Our target is a thioredoxin domain-containing protein from Bacillota: MKKWMTVLLIISVLTLAACSKEPEVNQAENENQEEIMDETTTQESATTSQPEREVIMAPEFTLTSSTGEAISLSDYRGKIVFLNFWTTWCKYCLEEMPDFQEAYEKYGDDLQILLVNVTTDENTDRAGVINWYEQFDYTMPMVLDEDGDVTSQFTIPGYPTTYFIDRDGSVIAYYPGLMSTELIDEAMLEFK

We start from this 64-residue minibinder: GLYHLKKTLEYIRNGQLDEARDFLREKYGDGVSVERNDAIRQVRVSVRPDDDPDADPDIIYFFA

Computed backbone of the complex, before any changes:
């Protein structure tokens, strides 16, 4: 369990999707109707109403795949999406790909895996990455972020980093590190 | 195990961070932390199992 951890990207997280819509959690003015219970302190009285959690939407994007297809993240609504950020020189990225391919086949209609090559961090260009990827029998779609515009919208502490995106496009979690078959299966069982 | 993601997520979504931490510590020992960052609406869960104290922690970030 080794992570190339440099925990730095505090700023690039989801700022585009959330920042402009709500200057922060300022719903405090609209919802105090269920707080008419008269208070009590240590009480864990019959019912404690809590507001529903607001969802955070994954940044939307469209990138060109290794096969020339334009792929938008929103094309995958209805499925759990593993959005994976990788490079060709990242050994753990390569190590997890067979497990991802197996899960991609196993979960069919319930799971989408989208591999996002962080091309700005590569030692080669688009053609070099595609030639590298085509050496394998993977069928997972792979897109290339050649300008870094997509990658900059996600927190990526190291490679691999996998985002778990819900069926409605909201972000559940992200995991910097090697995904085992066990963690993949757990995510599919638990995040449905 | 396979079940701790579901239970951990349930605690976090209910705002029960201490419960999530205690649940994970029961399974993995005292090398567990659960920390909320309200500015980016994330909860960082870090686990370093007792049986490998020199290992880097395993970390997952939940959106809450």
């Amino acid at each position: 369990m080794k992570k190339w951890m440099t925990v730095l990207l505090i700023i690039s997280v989801l700022t585009l999707a959330a920042c402009s819509k709500e200057p922060e959690v300022n719903q405090a003015e609209n919802e105090n109707q269920e707080e008419i219970m008269d208070e009590t302190t240590t009480q864990e009285s019959a019912t404690t109403s809590q507001p529903e959690r607001e969802v955070i939407m994954a940044p939307e994007f469209t990138l060109t795949s290794s096969t020339g297809e334009a792929i938008s993240l929103s094309d995958y609504r209805g499925k759990i999406v593993f959005l994976n950020f990788w490079t060709t020189w990242c050994k753990y990225c390569l190590e997890e790909m067979p497990d991802f391919q197996e899960a991609y086949e196993k979960y069919g209609d319930d799971l989408q895996i989208l591999l996002v090559n962080v091309t700005t961090d590569e030692n080669t260009d688009r053609a070099g990455v595609i030639n590298w990827y085509e050496q394998f029998d993977y069928t997972m779609p792979m897109v290339l972020d050649e300008d870094g515009d997509v990658t900059s919208q996600f927190t990526i502490p190291g490679y691999p980093t996998t985002y778990f995106i819900d069926r409605d496009g909201s972000v559940i979690a992200y995991y910097p590190g090697l995904m085992s078959t066990e963690l993949i299966d757990e995510a599919m069982l638990e995040f449905k | 195990g396979l079940y701790h993601l579901k239970k951990t997520l349930e605690y976090i979504r209910n705002g029960q961070l201490d419960e999530a931490r205690d649940f994970l510590r029961e399974k993995y020992g005292d090398g567990v932390s659960v920390e909320r960052n309200d500015a980016i609406r994330q909860v960082r869960v870090s686990v370093r199992p007792d049986d490998d104290p020199d290992a880097d922690p395993d970390i997952i970030y939940f959106f809450a």

At the site, the binder's third strand pairs with the target's Ile172 and Tyr174, while its first helix rests against the target helix bearing Glu186 and Glu190. A target loop around Arg53 lies alongside. All structures and binding outcomes here are computed rather than measured. Swaps are always in the binder, and each variant builds on the best design so far, our template.

We begin with glutamine in place of Asp56, a loop residue with no lasting target contact. Predicted binding is judged equivalent, so the template stays. The binder shifts, but glutamine finds no partner either.

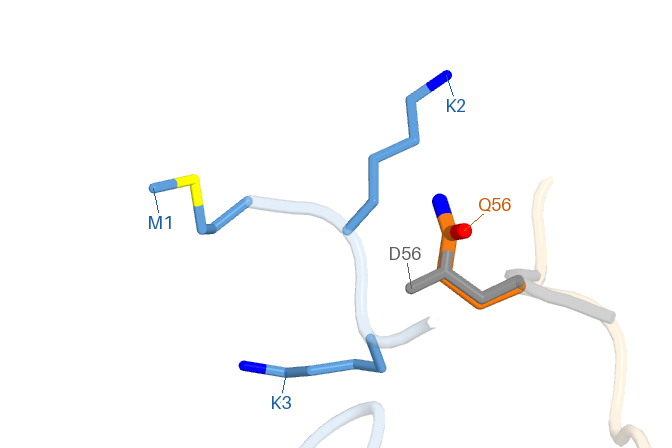
Glutamine (orange) replaces Asp56 (gray), with target Met1, Lys2 and Lys3 in blue. In every panel, a dashed line is a polar contact in that particular model; only those that persist from model to model count as bonds in the text.

Next come arginine in place of Leu2, isoleucine in place of second-strand Val47 and glutamate in place of Asp56. Only Leu2, in the opening loop, grazes the target, at Glu186. The modelled interface is likely better, and this becomes our template. Arg2 makes a backbone hydrogen bond to target Glu186, while binder Lys6 loses one to target Glu190. The new bond may help, but no swap is isolated.

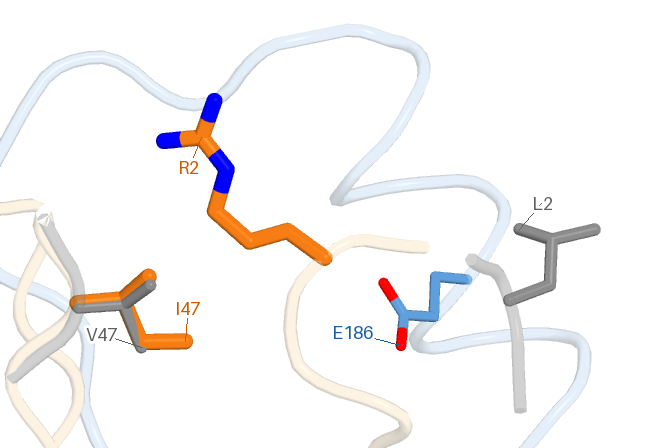
Arginine replaces Leu2 and isoleucine replaces Val47, overlaid on the new pose with target Glu186.

On the third strand, we try methionine in place of Asp58 and tyrosine in place of both Ile60 and Phe63. The first two touch target Tyr175; Phe63 nestles among target Ile56, Tyr163 and Val171. The predicted interaction weakens sharply. No reliable pose emerges, so we cannot assign blame.

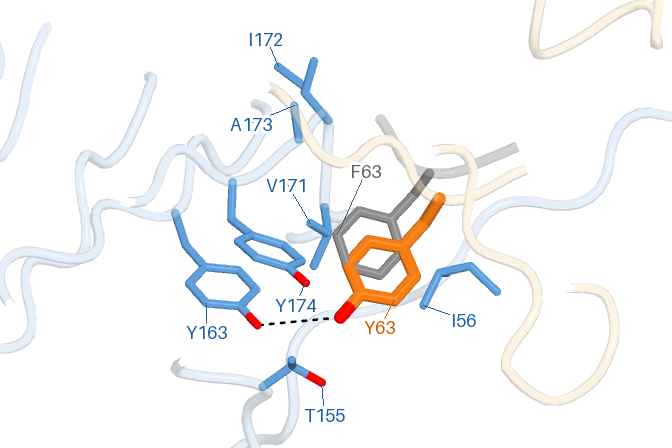
Tyrosine replaces Phe63, with target residues including Ile56, Tyr163 and Val171.

Now take threonine in place of Ile40, a loop residue without steady target contact. The complex is predicted to be tighter, and we keep the swap. The pose moves, but threonine gains no partner, so contacts don't explain the improvement.

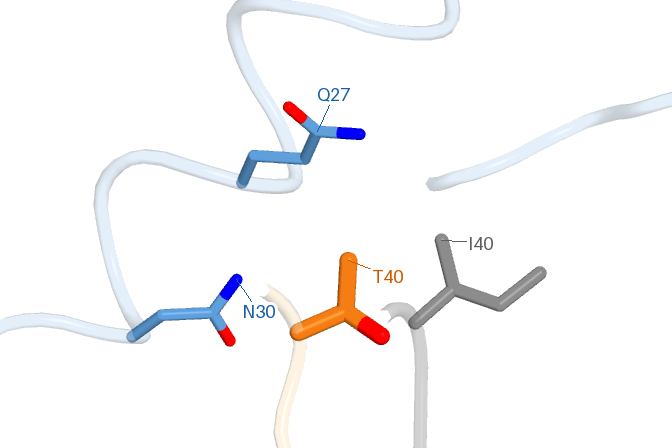
Threonine replaces Ile40, with target Gln27 and Asn30.

Near the chain ends, we put aspartate in place of His4, whose backbone bonds to target Glu186, and methionine in place of Ala64, which brushes target Arg53. Computed binding comes out about equal, and the template stands. Asp4 keeps the bond but approaches negatively charged target Glu190, perhaps offsetting Met64's new backbone bond to target Arg53.

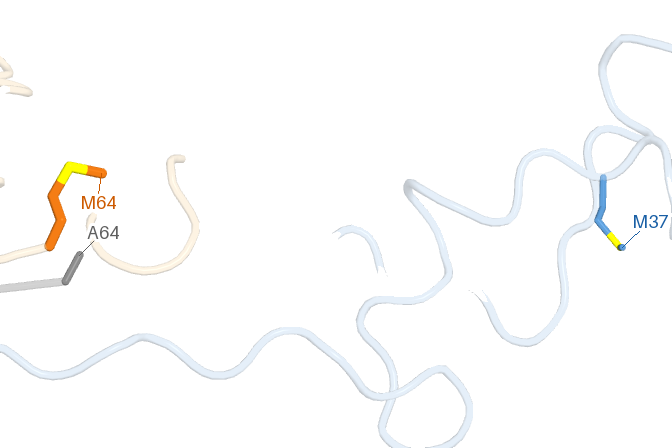
Methionine replaces Ala64, with target Met37.

Consider glutamine in place of Lys7 and leucine in place of Ile12, in the first helix, with valine in place of third-strand Ile59. Only Ile59 skims the target, at Tyr175 and Pro176. Predicted binding matches the template, which we retain. The replacements stay equally peripheral, which probably explains the tolerance.

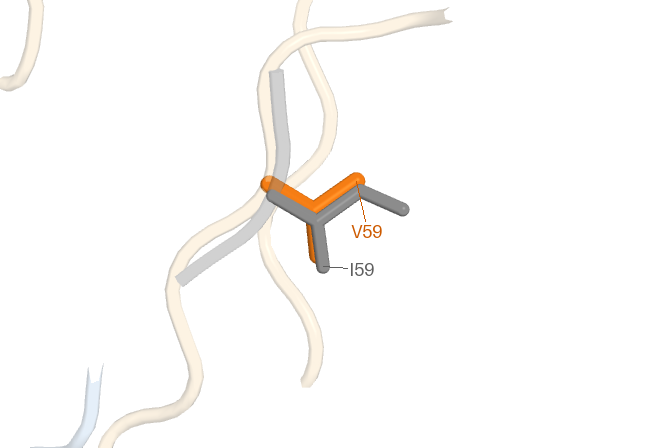
Valine replaces Ile59, with no target residue near enough to show.

Around the first helix's end, we try phenylalanine in place of Ile12, lysine in place of Arg13 and proline in place of Gly15. Only Arg13 engages the target, lying against Arg53 and hydrogen bonding to Val171's backbone. The modelled interface is likely far worse. None of the newcomers holds the target, and binder Arg2 and Tyr3 lose contacts. Losing arginine may matter, as may proline's rigidity.

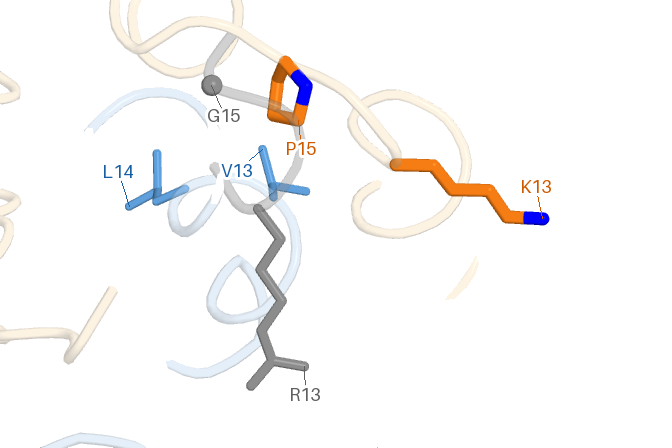
Lysine replaces Arg13 and proline replaces Gly15, overlaid on the new pose with target Val13 and Leu14.

Another variant has tyrosine in place of second-helix Glu19, asparagine in place of loop residue Asp38 and tryptophan in place of third-strand Phe62. Only Phe62 touches the target, at Ala173. The predicted interaction weakens greatly. Tryptophan also reaches target Ile172 and Phe191, but binder Tyr3 and Ile60 lose packing. Its bulk may displace the binder, though the other swaps could contribute.

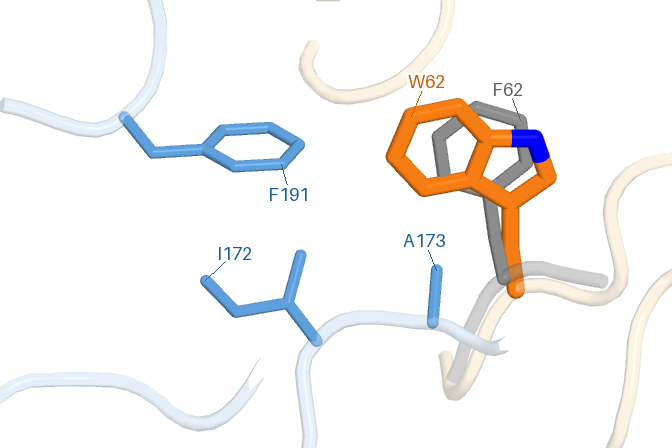
Tryptophan replaces Phe62, overlaid on the new pose with target Ile172, Ala173 and Phe191.

What about aspartate in place of Arg13, which contacts target Arg53 and Val171? The complex is predicted to be much looser. Aspartate forms a salt bridge with target Arg53, but the Val171 bond disappears, as do backbone bonds from binder Arg2 and His4 to target Glu186. Arginine's reach and flat, hydrogen-bonding tip apparently matter more than pairing opposite charges.

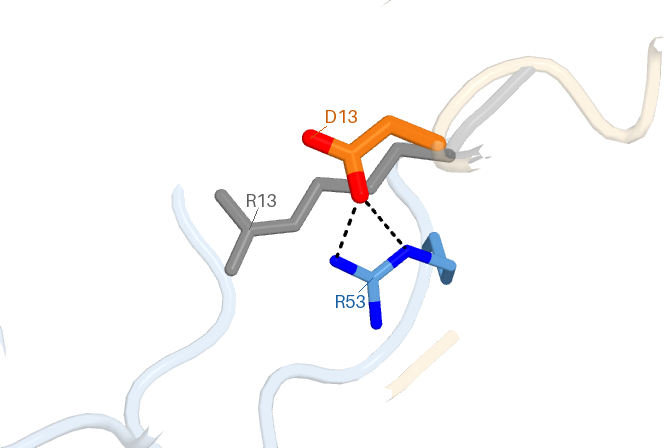
Aspartate replaces Arg13, overlaid on the new pose with target Arg53.

We turn to alanine in place of first-helix Leu9, which grazes target Ile172 and Phe191, and histidine in place of first-strand Arg36, which has no steady partner. Computed binding comes out far weaker. Neither replacement gains contacts, and binder Phe63 loses its backbone pairing with target Ile172. Leucine's bulk may brace that strand, although we cannot separate the swaps.

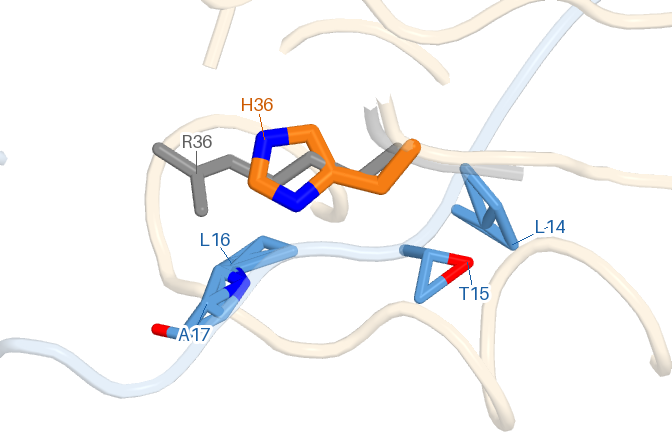
Histidine replaces Arg36, overlaid on the new pose with target Leu14 through Ala17.

In the opening loop, we put histidine in place of Tyr3, which leans on target Tyr175. Predicted binding is judged equivalent, leaving the template unchanged. The ring contact goes, but new backbone bonds, from His3 to target Glu186 and binder Gly1 to target Glu182, may compensate.

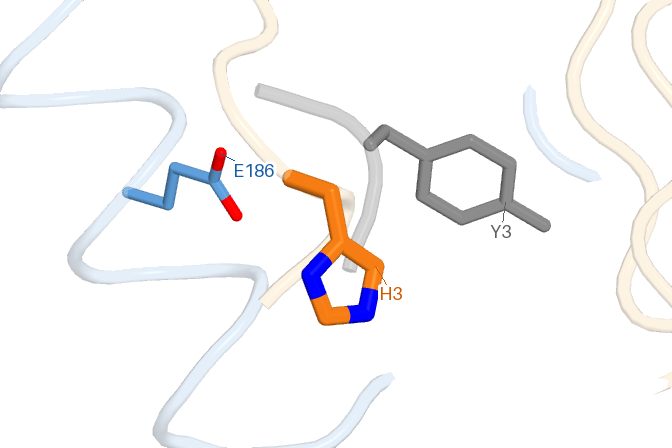
Histidine replaces Tyr3, overlaid on the new pose with target Glu186.

Next we pair serine in place of Lys6, which contacts target Glu190, with tyrosine in place of Asp58, which hydrogen bonds to target Tyr175. The modelled interface is likely worse. Serine preserves lysine's contacts while Tyr58 disengages, making the loss of aspartate the likelier cause.

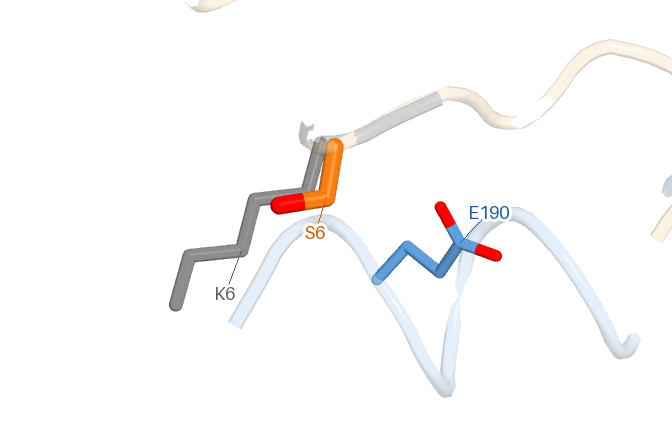
Serine replaces Lys6, overlaid on the new pose with target Glu190.

Now we try phenylalanine in place of Tyr3, which rests on target Tyr175, and glutamate in place of Asp52, a loop residue without a target partner. The predicted interaction strengthens, and both swaps join the template. Phe3 keeps the ring contact, Glu52 stays unengaged, and binder Gly1 takes over from Arg2 and His4 in bonding to target Glu186. A less polar ring may sit better, but either swap could be responsible.

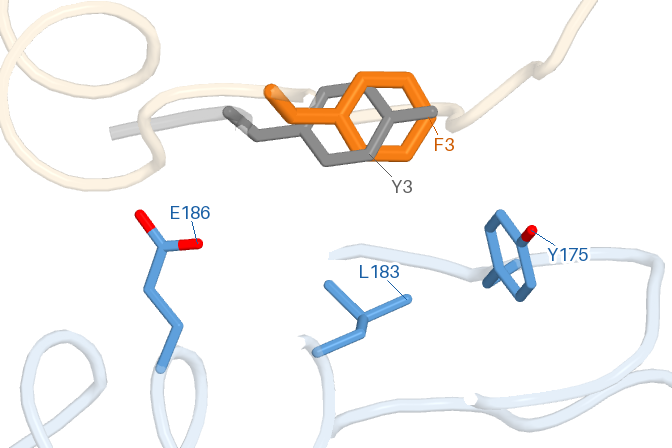
Phenylalanine replaces Tyr3, with target Tyr175, Leu183 and Glu186.

Take valine in place of Phe3 and glutamate in place of both Arg13 and third-strand Tyr61. These touch target Tyr175, Arg53 and Tyr174, respectively. The complex is expected to be far looser. There is no trustworthy pose to inspect, though removing aromatic packing along with the arginine is plausibly costly.

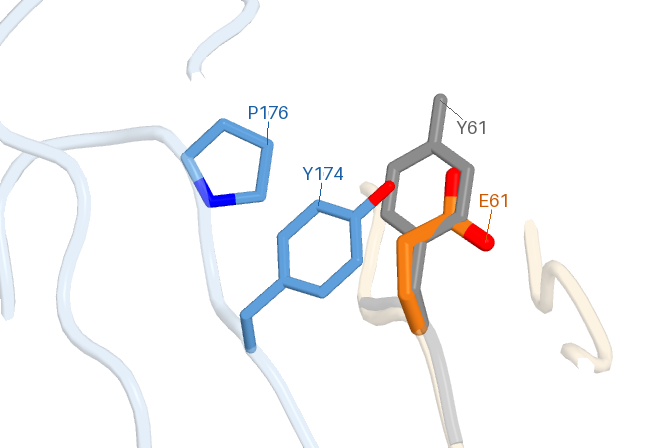
Glutamate replaces Tyr61, overlaid on the earlier pose with target Tyr174 and Pro176.

In the first helix, we put isoleucine in place of Leu5, which lies against target Glu186, Ala187, Glu190 and Phe191. Computed binding comes out about equal, so leucine stays. Isoleucine retains all but the Ala187 contact, suggesting that similar hydrophobic bulk suffices.

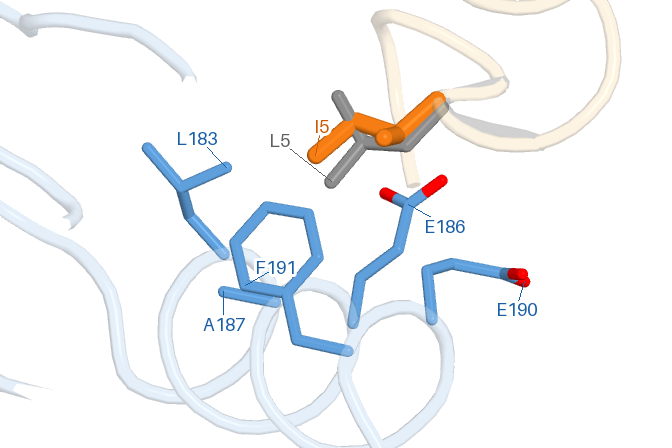
Isoleucine replaces Leu5, overlaid on the new pose with target Leu183, Glu186, Ala187, Glu190 and Phe191.

On the second strand, we try leucine in place of Gln42, which both rests against and hydrogen bonds to target Tyr174. Predicted binding is judged worse. Leucine still packs, but its side chain cannot hydrogen bond, and binder Arg41 loses its bond to target Glu54's backbone. These polar links seem to matter.

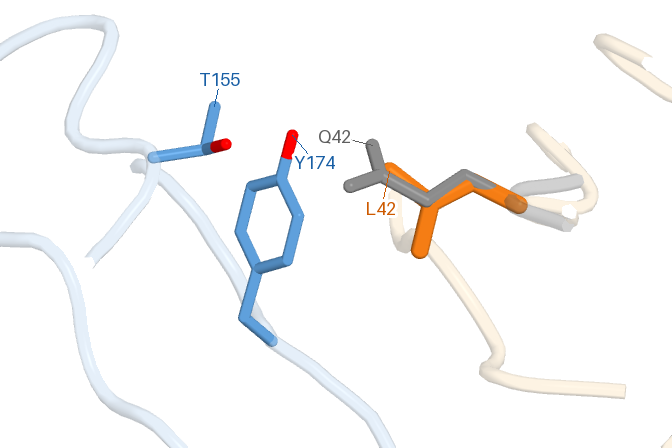
Leucine replaces Gln42, with target Thr155 and Tyr174.

Then come isoleucine in place of Leu9, which touches target Phe191, and methionine in place of Phe63, which fills the target's hydrophobic patch around Val171. The modelled interface is likely equal, and the template holds. Ile9 retains its contact, while Met63 keeps target Ile56, Val171 and the backbone pairing with Ile172. That seems enough despite less extensive packing.

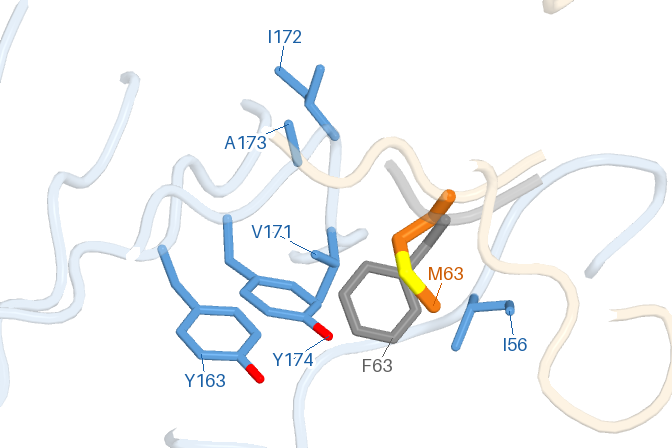
Methionine replaces Phe63, with target Ile56, Tyr163 and Val171 through Tyr174.

Consider glutamine in place of Phe62, which covers target Ala173. The predicted interaction weakens severely. Gln62 pairs with target Ile172 and touches target Ile56 and Val171, previously the job of binder Phe63. This suggests that the strand slips out of register.

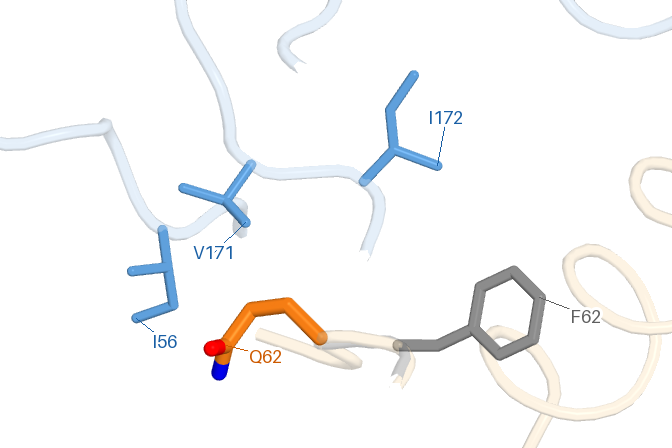
Glutamine replaces Phe62, overlaid on the new pose with target Ile56, Val171 and Ile172.

Our best design thus carries Arg2, Phe3, Thr40, Ile47, Glu52 and Glu56. Its interface is confidently modelled, and it is predicted to bind far better than the start: GRFHLKKTLEYIRNGQLDEARDFLREKYGDGVSVERNDATRQVRVSIRPDDEPDAEPDIIYFFA

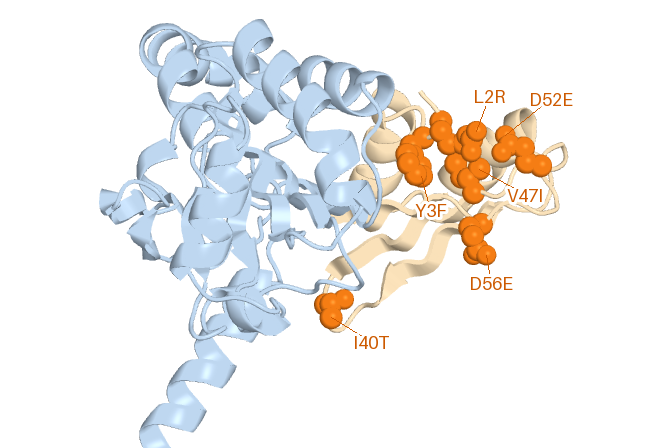
The final complex shows the target in pale blue, the binder in pale orange and changed side chains as orange spheres.

So what does this target want? The predictions favor a binder strand paired through Tyr61 and Phe63 with target Tyr174 and Ile172. Along it, they favor phenylalanine at 62, a hydrophobic phenylalanine or methionine at 63, and probably aspartate at 58. Elsewhere on the binder, they favor leucine or isoleucine at 5 and 9, arginine at 13, hydrogen-bonding glutamine at 42 and an aromatic ring at 3, with the opening backbone bonded to target Glu186. Threonine at 40 helps for reasons we cannot see.

They discourage aspartate at 13 despite its salt bridge, glutamine at 62 and leucine at 42. Less certainly, since those swaps come with others, they also argue against enlarging Phe62, shrinking Leu9 or remodelling several strand contacts at once.